Changing a nanobody against a GIY-YIG domain protein

The target was a GIY-YIG domain-containing protein from Bacillota.

Target sequence: MATKAYMYVLSCADGSLYTGYTTDLDKRIKTHNSGKGAKYTRARLPVTLLYYEEFPDKAAAMSAESRFKRRKRQQKLDYISRQDPKKSSS

Starting nanobody, numbered sequentially rather than by an antibody scheme: QVQLVESGGGLVQAGGSLRLSCAASGFTDKYAILRWYRQAPGKEREWVAAIDFIRGLTYYADSVKGRFTISRDNAKNTVYLQMNSLKPEDTAVYYCNVIVLSRKRGILDYWGQGTQVTVSA

In silico complex, binder last:
């Protein structure tokens, strides 16, 4: 009940974007940077957090991730740039 | 126009400390990631540390973990790199870099001019 979930976007070393979801954002980013994350990010370290959104449950975050992944790069950047950076909790 | 000005470099003996500053101006603080890189003579520029402006997470290369600390001044667009337990191998020009999201131009990448750090034995 108290577990929140996140859709997140990483900036990879080569300038590409990676989208994922997680219930523990800080831990997941550490996992990526340790080389134990996704194959895509493992080849493009280091990765840094560019954007995230919080959701009340995992299903909502997975749905958001799915919709975001289907956007073209410019659409992703345009979407992120319209969001309030403080919308996500500190 | 984004501008980055590094300062705080200098000569220090091994085991000593320095604090580098990167004063950033000319961008909104929406989505930005500030990074420190360094380049030693004859070597490729290498990443050192980063801080995101979104959640305030900090990131470190393995070679500096536990010795260097990156931080941001809440009141200013200034980021610091506190370098402790310096070694001669840390000798390099240190560069501040920022990536920012622009609605018109996508992700933009800016570099400072660099500040020299020299660590003597």
């Amino acid at each position: 009940m108290a577990t929140k979930a996140y859709m997140y976007v990483l900036s990879c070393a080569d300038g590409s974007l990676y989208t994922g979801y997680t219930t523990d954002l800080d831990k997941r980013i550490k996992t990526h940077n340790s080389g134990k994350g996704a194959k895509y990010t493992r080849a493009r370290l280091p990765v840094t957090l560019l954007y995230y959104e919080e959701f009340p449950d995992k299903a909502a975050a997975m749905s958001a991730e799915s919709r975001f992944k289907r956007r073209k790069r410019q659409q992703k950047l345009d979407y992120i740039s319209r969001q309030d950076p403080k919308k996500s909790s500190s | 126009q984004v501008q980055l000005v590094e300062s705080g470099g200098g000569l220090v003996q091994a085991g000593g400390s320095l604090r580098l500053s990167c004063a950033a101006s000319g961008f909104t603080d929406k989505y930005a990631i500030l990074r420190w890189y360094r380049q030693a003579p004859g070597k490729e520029r290498e990443w050192v540390a980063a801080i995101d402006f979104i959640r305030g997470l900090t990131y470190y290369a393995d070679s500096v973990k536990g010795r260097f600390t990156i931080s941001r001044d809440n009141a200013k667009n200034t980021v610091y790199l506190q370098m402790n337990s310096l070694k001669p191998e840390d000798t390099a020009v240190y560069y501040c870099n920022v990536i920012v999201l622009s609605r018109k131009r996508g992700i933009l990448d800016y570099w400072g001019q660099g500040t020299q750090v020299t660590v003597s034995a």

Every structure and binding outcome here was computed, not measured.

1. Y31L, R55Y, I99V and G106A together lowered predicted affinity. The variant had no reliable pose, so only the old contacts offered clues. In CDR1, Y31 had hydrogen-bonded to the target's Q83 backbone, and in CDR2, R55 had formed a salt bridge with target D26. Neither replacement could supply the same chemistry, though the two CDR3 changes may also have mattered. The starting sequence remained the working design.

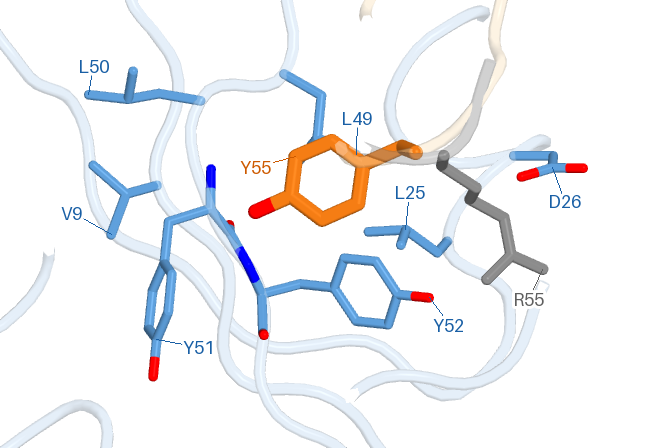
R55Y laid onto the earlier pose near target L25, D26, L49 and Y52, with the old side chain gray, the new one orange and target residues blue. Throughout, dashed lines are the polar contacts of just the one model drawn; the text counts only contacts that most of the models share.

2. For A32I, I33D and I107L, the computed verdict was favorable, and all three were kept. In CDR1, I32 reached target L50, which alanine had not, and D33 added a hydrogen bond to the existing contact with target T48. In CDR3, L107 touched target L50 as well as L77. The binder's R35 gained hydrogen bonds to target S11 and T48, while its Y31 lost the bond to Q83. Better burial of L50 beside these polar contacts was a plausible explanation.

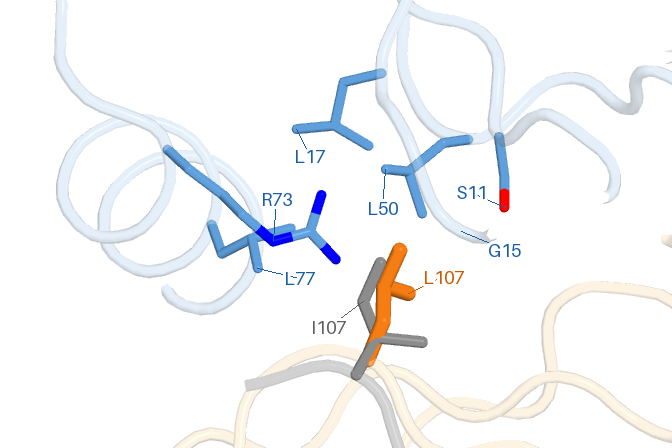
I107L with target L17, L50, R73 and L77.

3. D29G, K30R, I54V and R55L were modelled together and helped binding, so they joined the working design. R30 hydrogen-bonded to the backbone of target I80, S81 and Q83, at the end of a helix, where exposed carbonyls suit arginine. G29 made no lasting contact, and V54 kept isoleucine's contacts with target L49, L50 and Y52. L55 still lay against target L25, L49 and Y52 but gave up the D26 salt bridge, which was therefore dispensable in this combination.

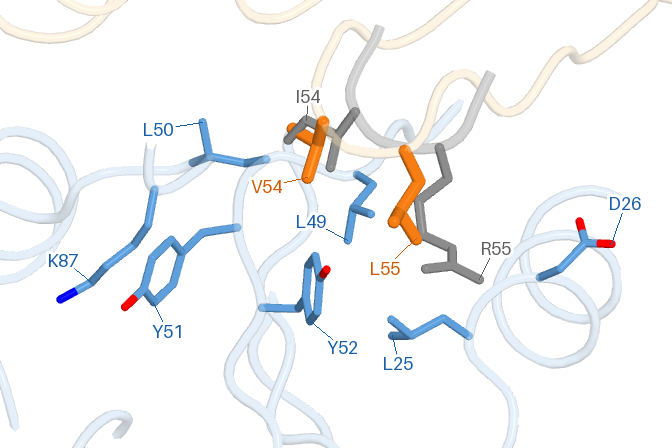
I54V and R55L with target L25, D26, L49, L50 and Y52.

4. I32V, D52Y, L57R and G106F sharply compromised predicted affinity and were dropped. No trustworthy complex emerged. I32 had rested on target L50 and L57 on target D26, while D52 and G106 had only grazed the surface. Aromatic rings at those last two positions may have caused crowding, but no single change could be blamed.

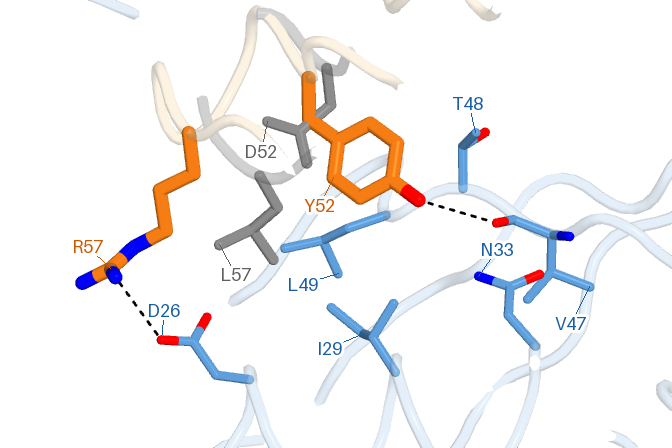
D52Y and L57R with target D26, I29, T48 and L49.

5. For Y59W alone, the predicted verdict was strongly unfavorable. This CDR2 tyrosine had leaned on I29 in a target helix, and with tryptophan the model could not place the binder convincingly. The larger ring probably fitted poorly against the helix, so tyrosine stayed.

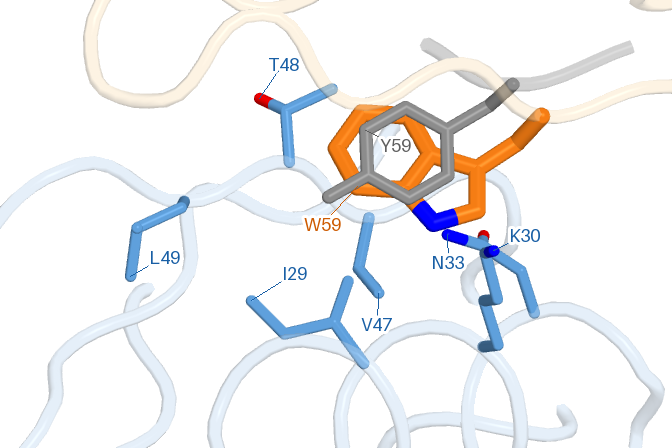
Y59W with target I29, K30 and N33.

6. Y59E with L107A badly hurt computed binding and was discarded. The pose became uncertain. Glutamate put a charge where a ring had covered target I29, and alanine removed most of the side chain touching target L50 and L77. Either loss of hydrophobic surface could have been responsible.

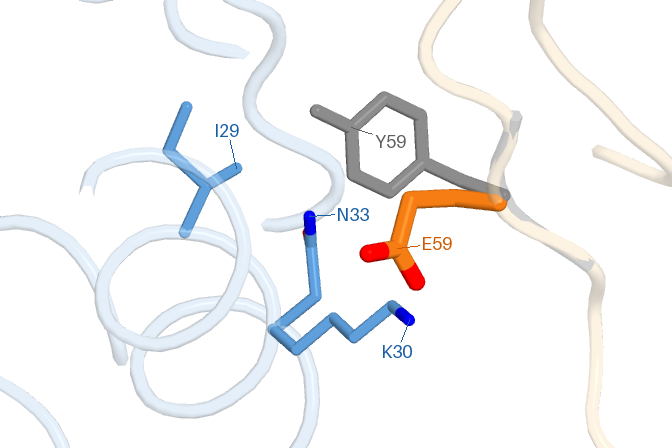
Y59E laid onto the earlier pose beside target I29, K30 and N33.

7. L101T greatly reduced predicted affinity and was not kept. In CDR3, L101 had sat against L77, I80 and S81 along a target helix. No dependable pose was found for the variant, but the shorter, more polar threonine presumably could not cover that largely greasy patch.

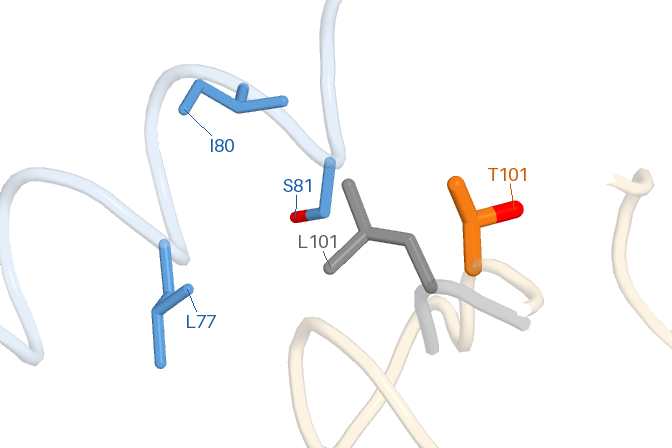
L101T with target L77, I80 and S81.

8. For Y59F and L107I, the modelled verdict was heavily unfavorable, and both were set aside. Conservative as they looked, they left no credible pose. Phenylalanine removed only the hydroxyl from the ring on target I29, and isoleucine restored the starting residue beside target L50 and L77. The hydroxyl, leucine's shape or both may have mattered.

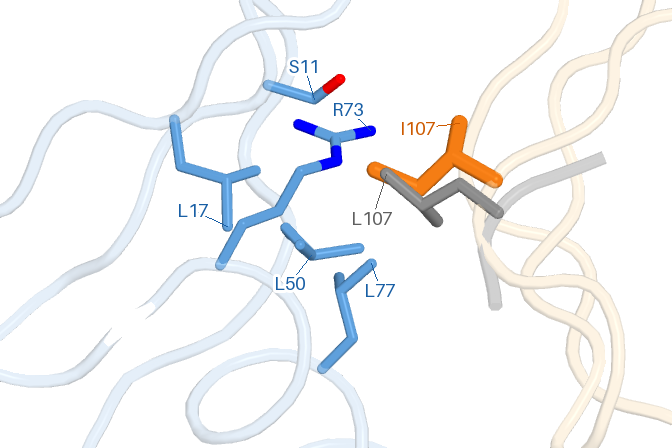
L107I with target L17, L50, R73 and L77.

9. A50L, Y59W and L101N were evaluated together, hurt predicted binding severely and were dropped. The binder had no settled position. Y59W had already done badly alone, and asparagine made position 101 polar beside target L77 and I80. The variant therefore said little about leucine at CDR2 position 50, where alanine had just brushed target T48.

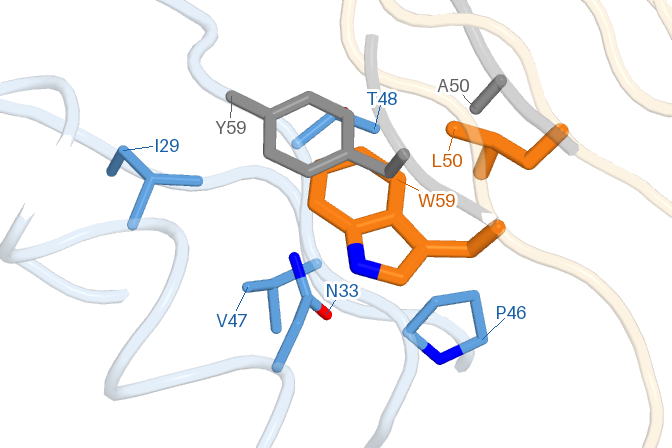
Y59W and A50L with target I29, N33, P46 and T48.

10. L107S caused a large fall in predicted affinity, so leucine stayed. Serine lost the contacts with target L50 and L77 and only skimmed D14 and G15 as the binder shifted. The binder's L101 moved onto target G15 and L50, but its R30 lost hydrogen bonds to I80 and Q83, and its R35 lost the one to T48. L107 thus appeared to help anchor the whole binding orientation.

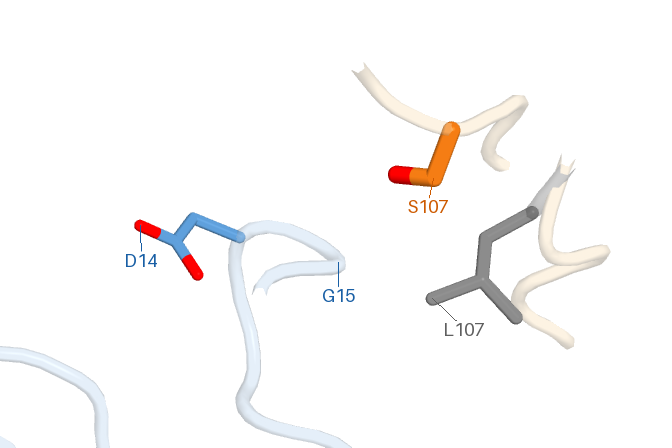
L107S near target D14 and G15, with the old binder laid onto the new pose.

11. For A50V, the computed verdict was strongly favorable, and it entered the working design. Where alanine had hardly reached target T48, valine nestled against both P46 and T48. The binder's Y59 also gained hydrogen bonds to the side chain and backbone of target D26 and a contact with K30, although its L55 left target L25. The extra methyl groups apparently filled a gap and seated CDR2 better.

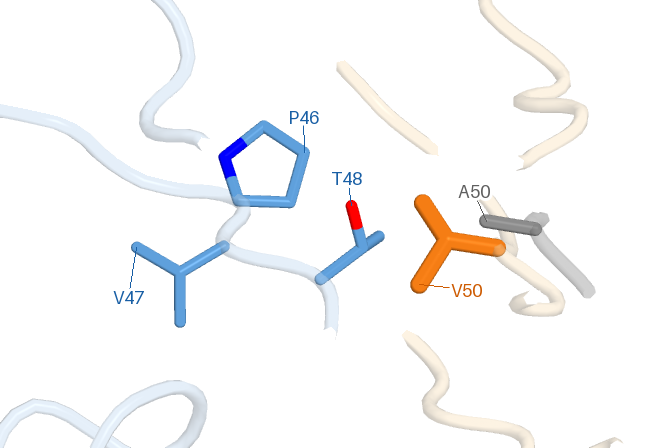
A50V with target P46, V47 and T48.

12. D52N with L101M hurt modelled binding considerably and was discarded. Both gained locally: N52 added a hydrogen bond to the target's L49 backbone, and M101 reached target L50 while keeping I80 and S81. However, the binder's R35 and Y59 lost their backbone bonds to target S11 and D26, and its V50 came off T48. The new contacts seemed to cost more valuable ones elsewhere.

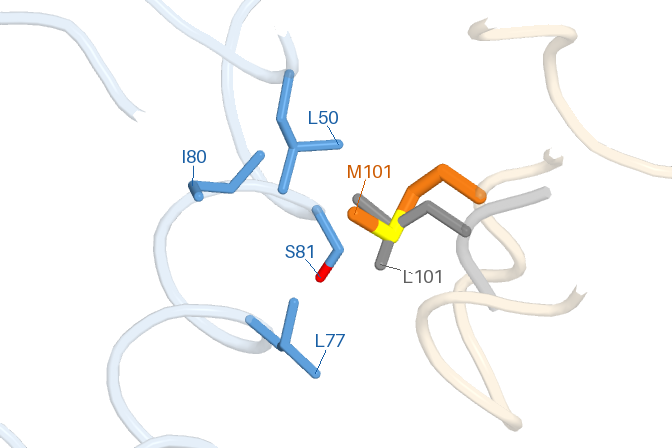
L101M with target L50, L77, I80 and S81.

13. R35I, D52E, Y59V and L107V deeply compromised predicted affinity, and none was kept. No convincing pose remained. Isoleucine and valine could not replace the side-chain hydrogen bonds from R35 to target S11 and T48 or from Y59 to target D26. Position 107 also lost reach toward target L50 and L77, and the acid beside target L49 grew longer, leaving several possible causes.

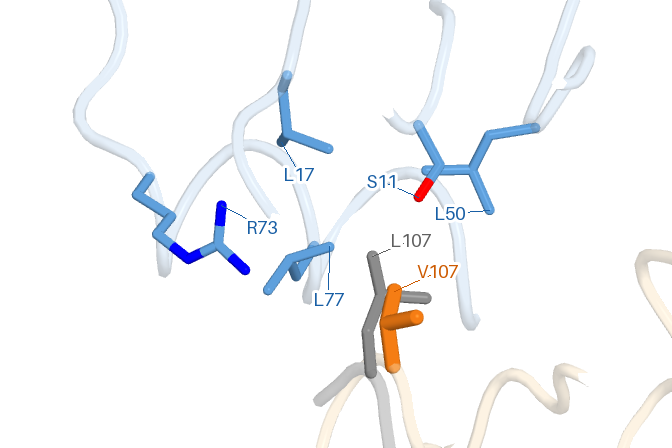
L107V with target L17, L50, R73 and L77.

14. For D33Q and L57Y, the predicted verdict was very unfavorable, and the working design stood. Q33 kept the hydrogen bond to target T48, and Y57 spread from target D26 onto L25, I29 and L49. Yet the binder's R35 lost its bonds to target S11 and T48, and its Y59 lost the D26 backbone bond. Aspartate's charge may have helped position R35, or the new ring may have displaced Y59.

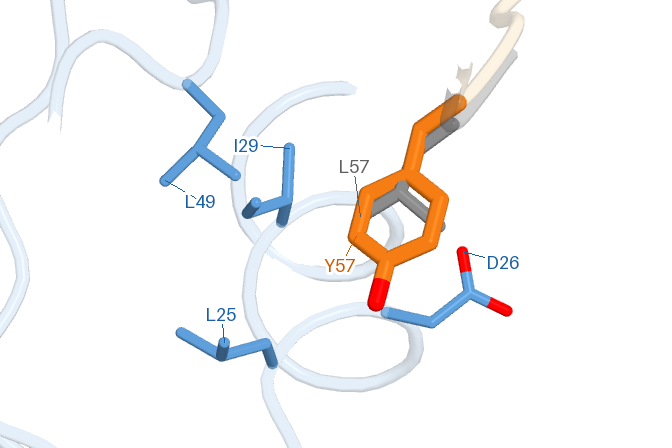
L57Y with target L25, D26, I29 and L49.

15. I32T and D33W, assessed together, hurt computed binding badly and were dropped. T32 still touched target L50. W33 covered target S11, T48 and L50 but no longer hydrogen-bonded to T48. The binder's R35 lost its S11 backbone bond and its Y59 lost its bonds to D26, suggesting that broader coverage was a poor trade for these polar contacts.

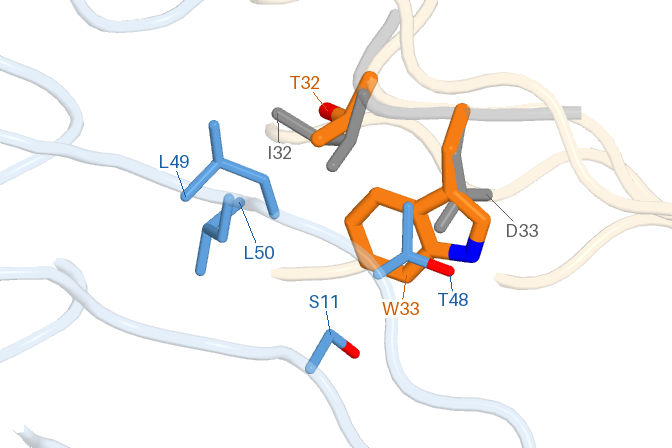
D33W and I32T with target S11, T48, L49 and L50.

16. D33H with Y59H reduced predicted affinity and was not carried forward. H33 hydrogen-bonded to target S11 instead of T48. H59 retained the contacts with target I29, K30 and N33 but lost the bonds to D26, probably because it lacked tyrosine's reach. The binder's L107 also slipped off target L50, while its L101 regained L77.

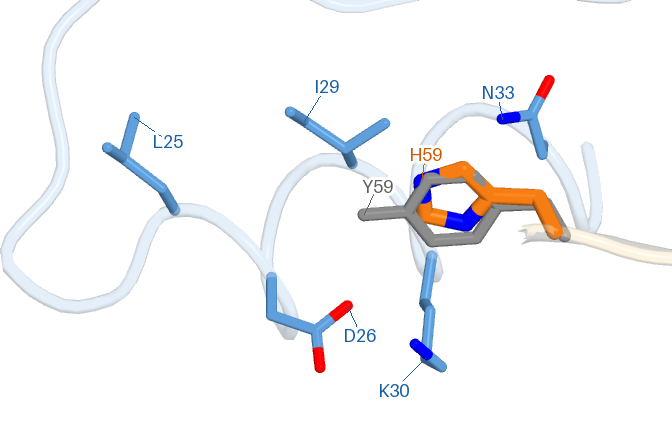
Y59H with target D26, I29, K30 and N33.

17. For L57D and Y59L, the modelled verdict was sharply unfavorable, and both were discarded. The pose was too uncertain to read. Aspartate at 57 would have faced the like charge of target D26, and leucine at 59 had no hydroxyl to bond with that same residue, so both plausibly contributed.

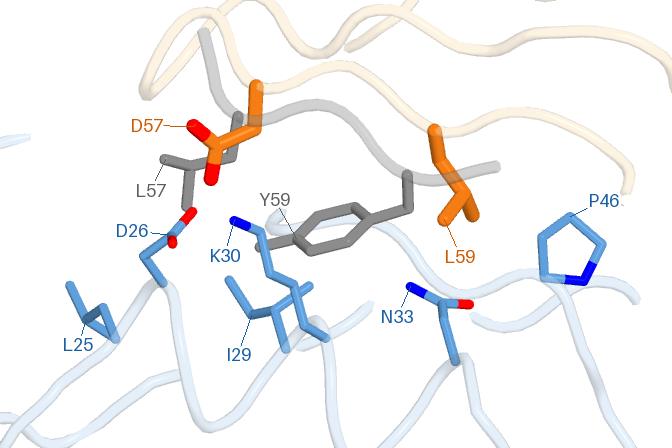
Y59L and L57D with target D26, I29, K30 and N33.

18. I99N and D109S were evaluated together, helped predicted binding and were kept. I99 had only grazed target S11, and neither new CDR3 residue made a lasting target contact, so the contacts did not explain the gain.

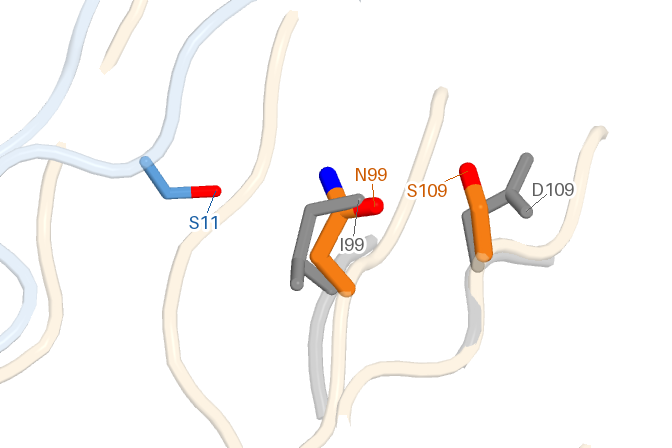
I99N and D109S with target S11.

That variant was the best overall, with a confidently modelled interface and far better predicted binding than the start. It carried D29G, K30R, A32I, I33D, A50V, I54V, R55L, I99N, I107L and D109S.

Final sequence: QVQLVESGGGLVQAGGSLRLSCAASGFTGRYIDLRWYRQAPGKEREWVAVIDFVLGLTYYADSVKGRFTISRDNAKNTVYLQMNSLKPEDTAVYYCNVNVLSRKRGLLSYWGQGTQVTVSA

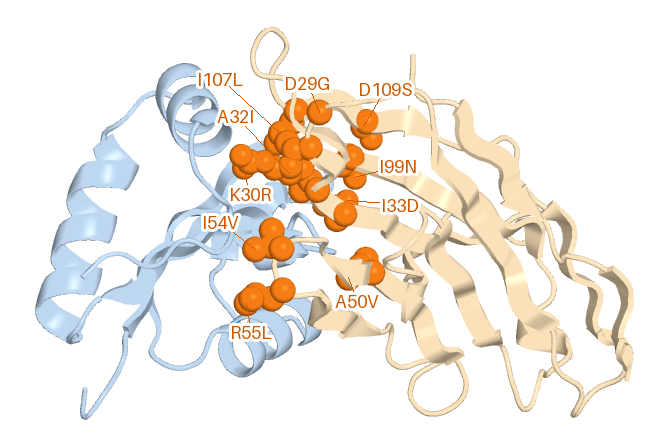
The whole final complex, with the target pale blue, the binder pale orange and side chains that differ from the start as orange spheres.

The predictions favored a binder that covered the target's P46 to Y52 stretch with modest aliphatic side chains: V50 on P46 and T48, I32 on L50, and V54 and L55 on L49 and Y52. Framework Y37 and W47 added contacts with target P46. On the target helix bearing L77, I80 and S81, they favored leucine at binder positions 101 and 107. Single changes gave the clearest evidence for V50, L101, L107 and Y59.

Around that core, the predictions favored precise polar contacts: binder R30 to the backbone at target I80, S81 and Q83, D33 to T48, R35 to S11 and T48, and Y59 with its ring on I29 and its hydroxyl toward D26. Every variant that replaced Y59 or D33 fared worse, although most carried other changes too. The things to avoid were small polar residues at 101 or 107, a larger ring at 59, and extra local contacts that came at the expense of the hydrogen bonds from R35 and Y59.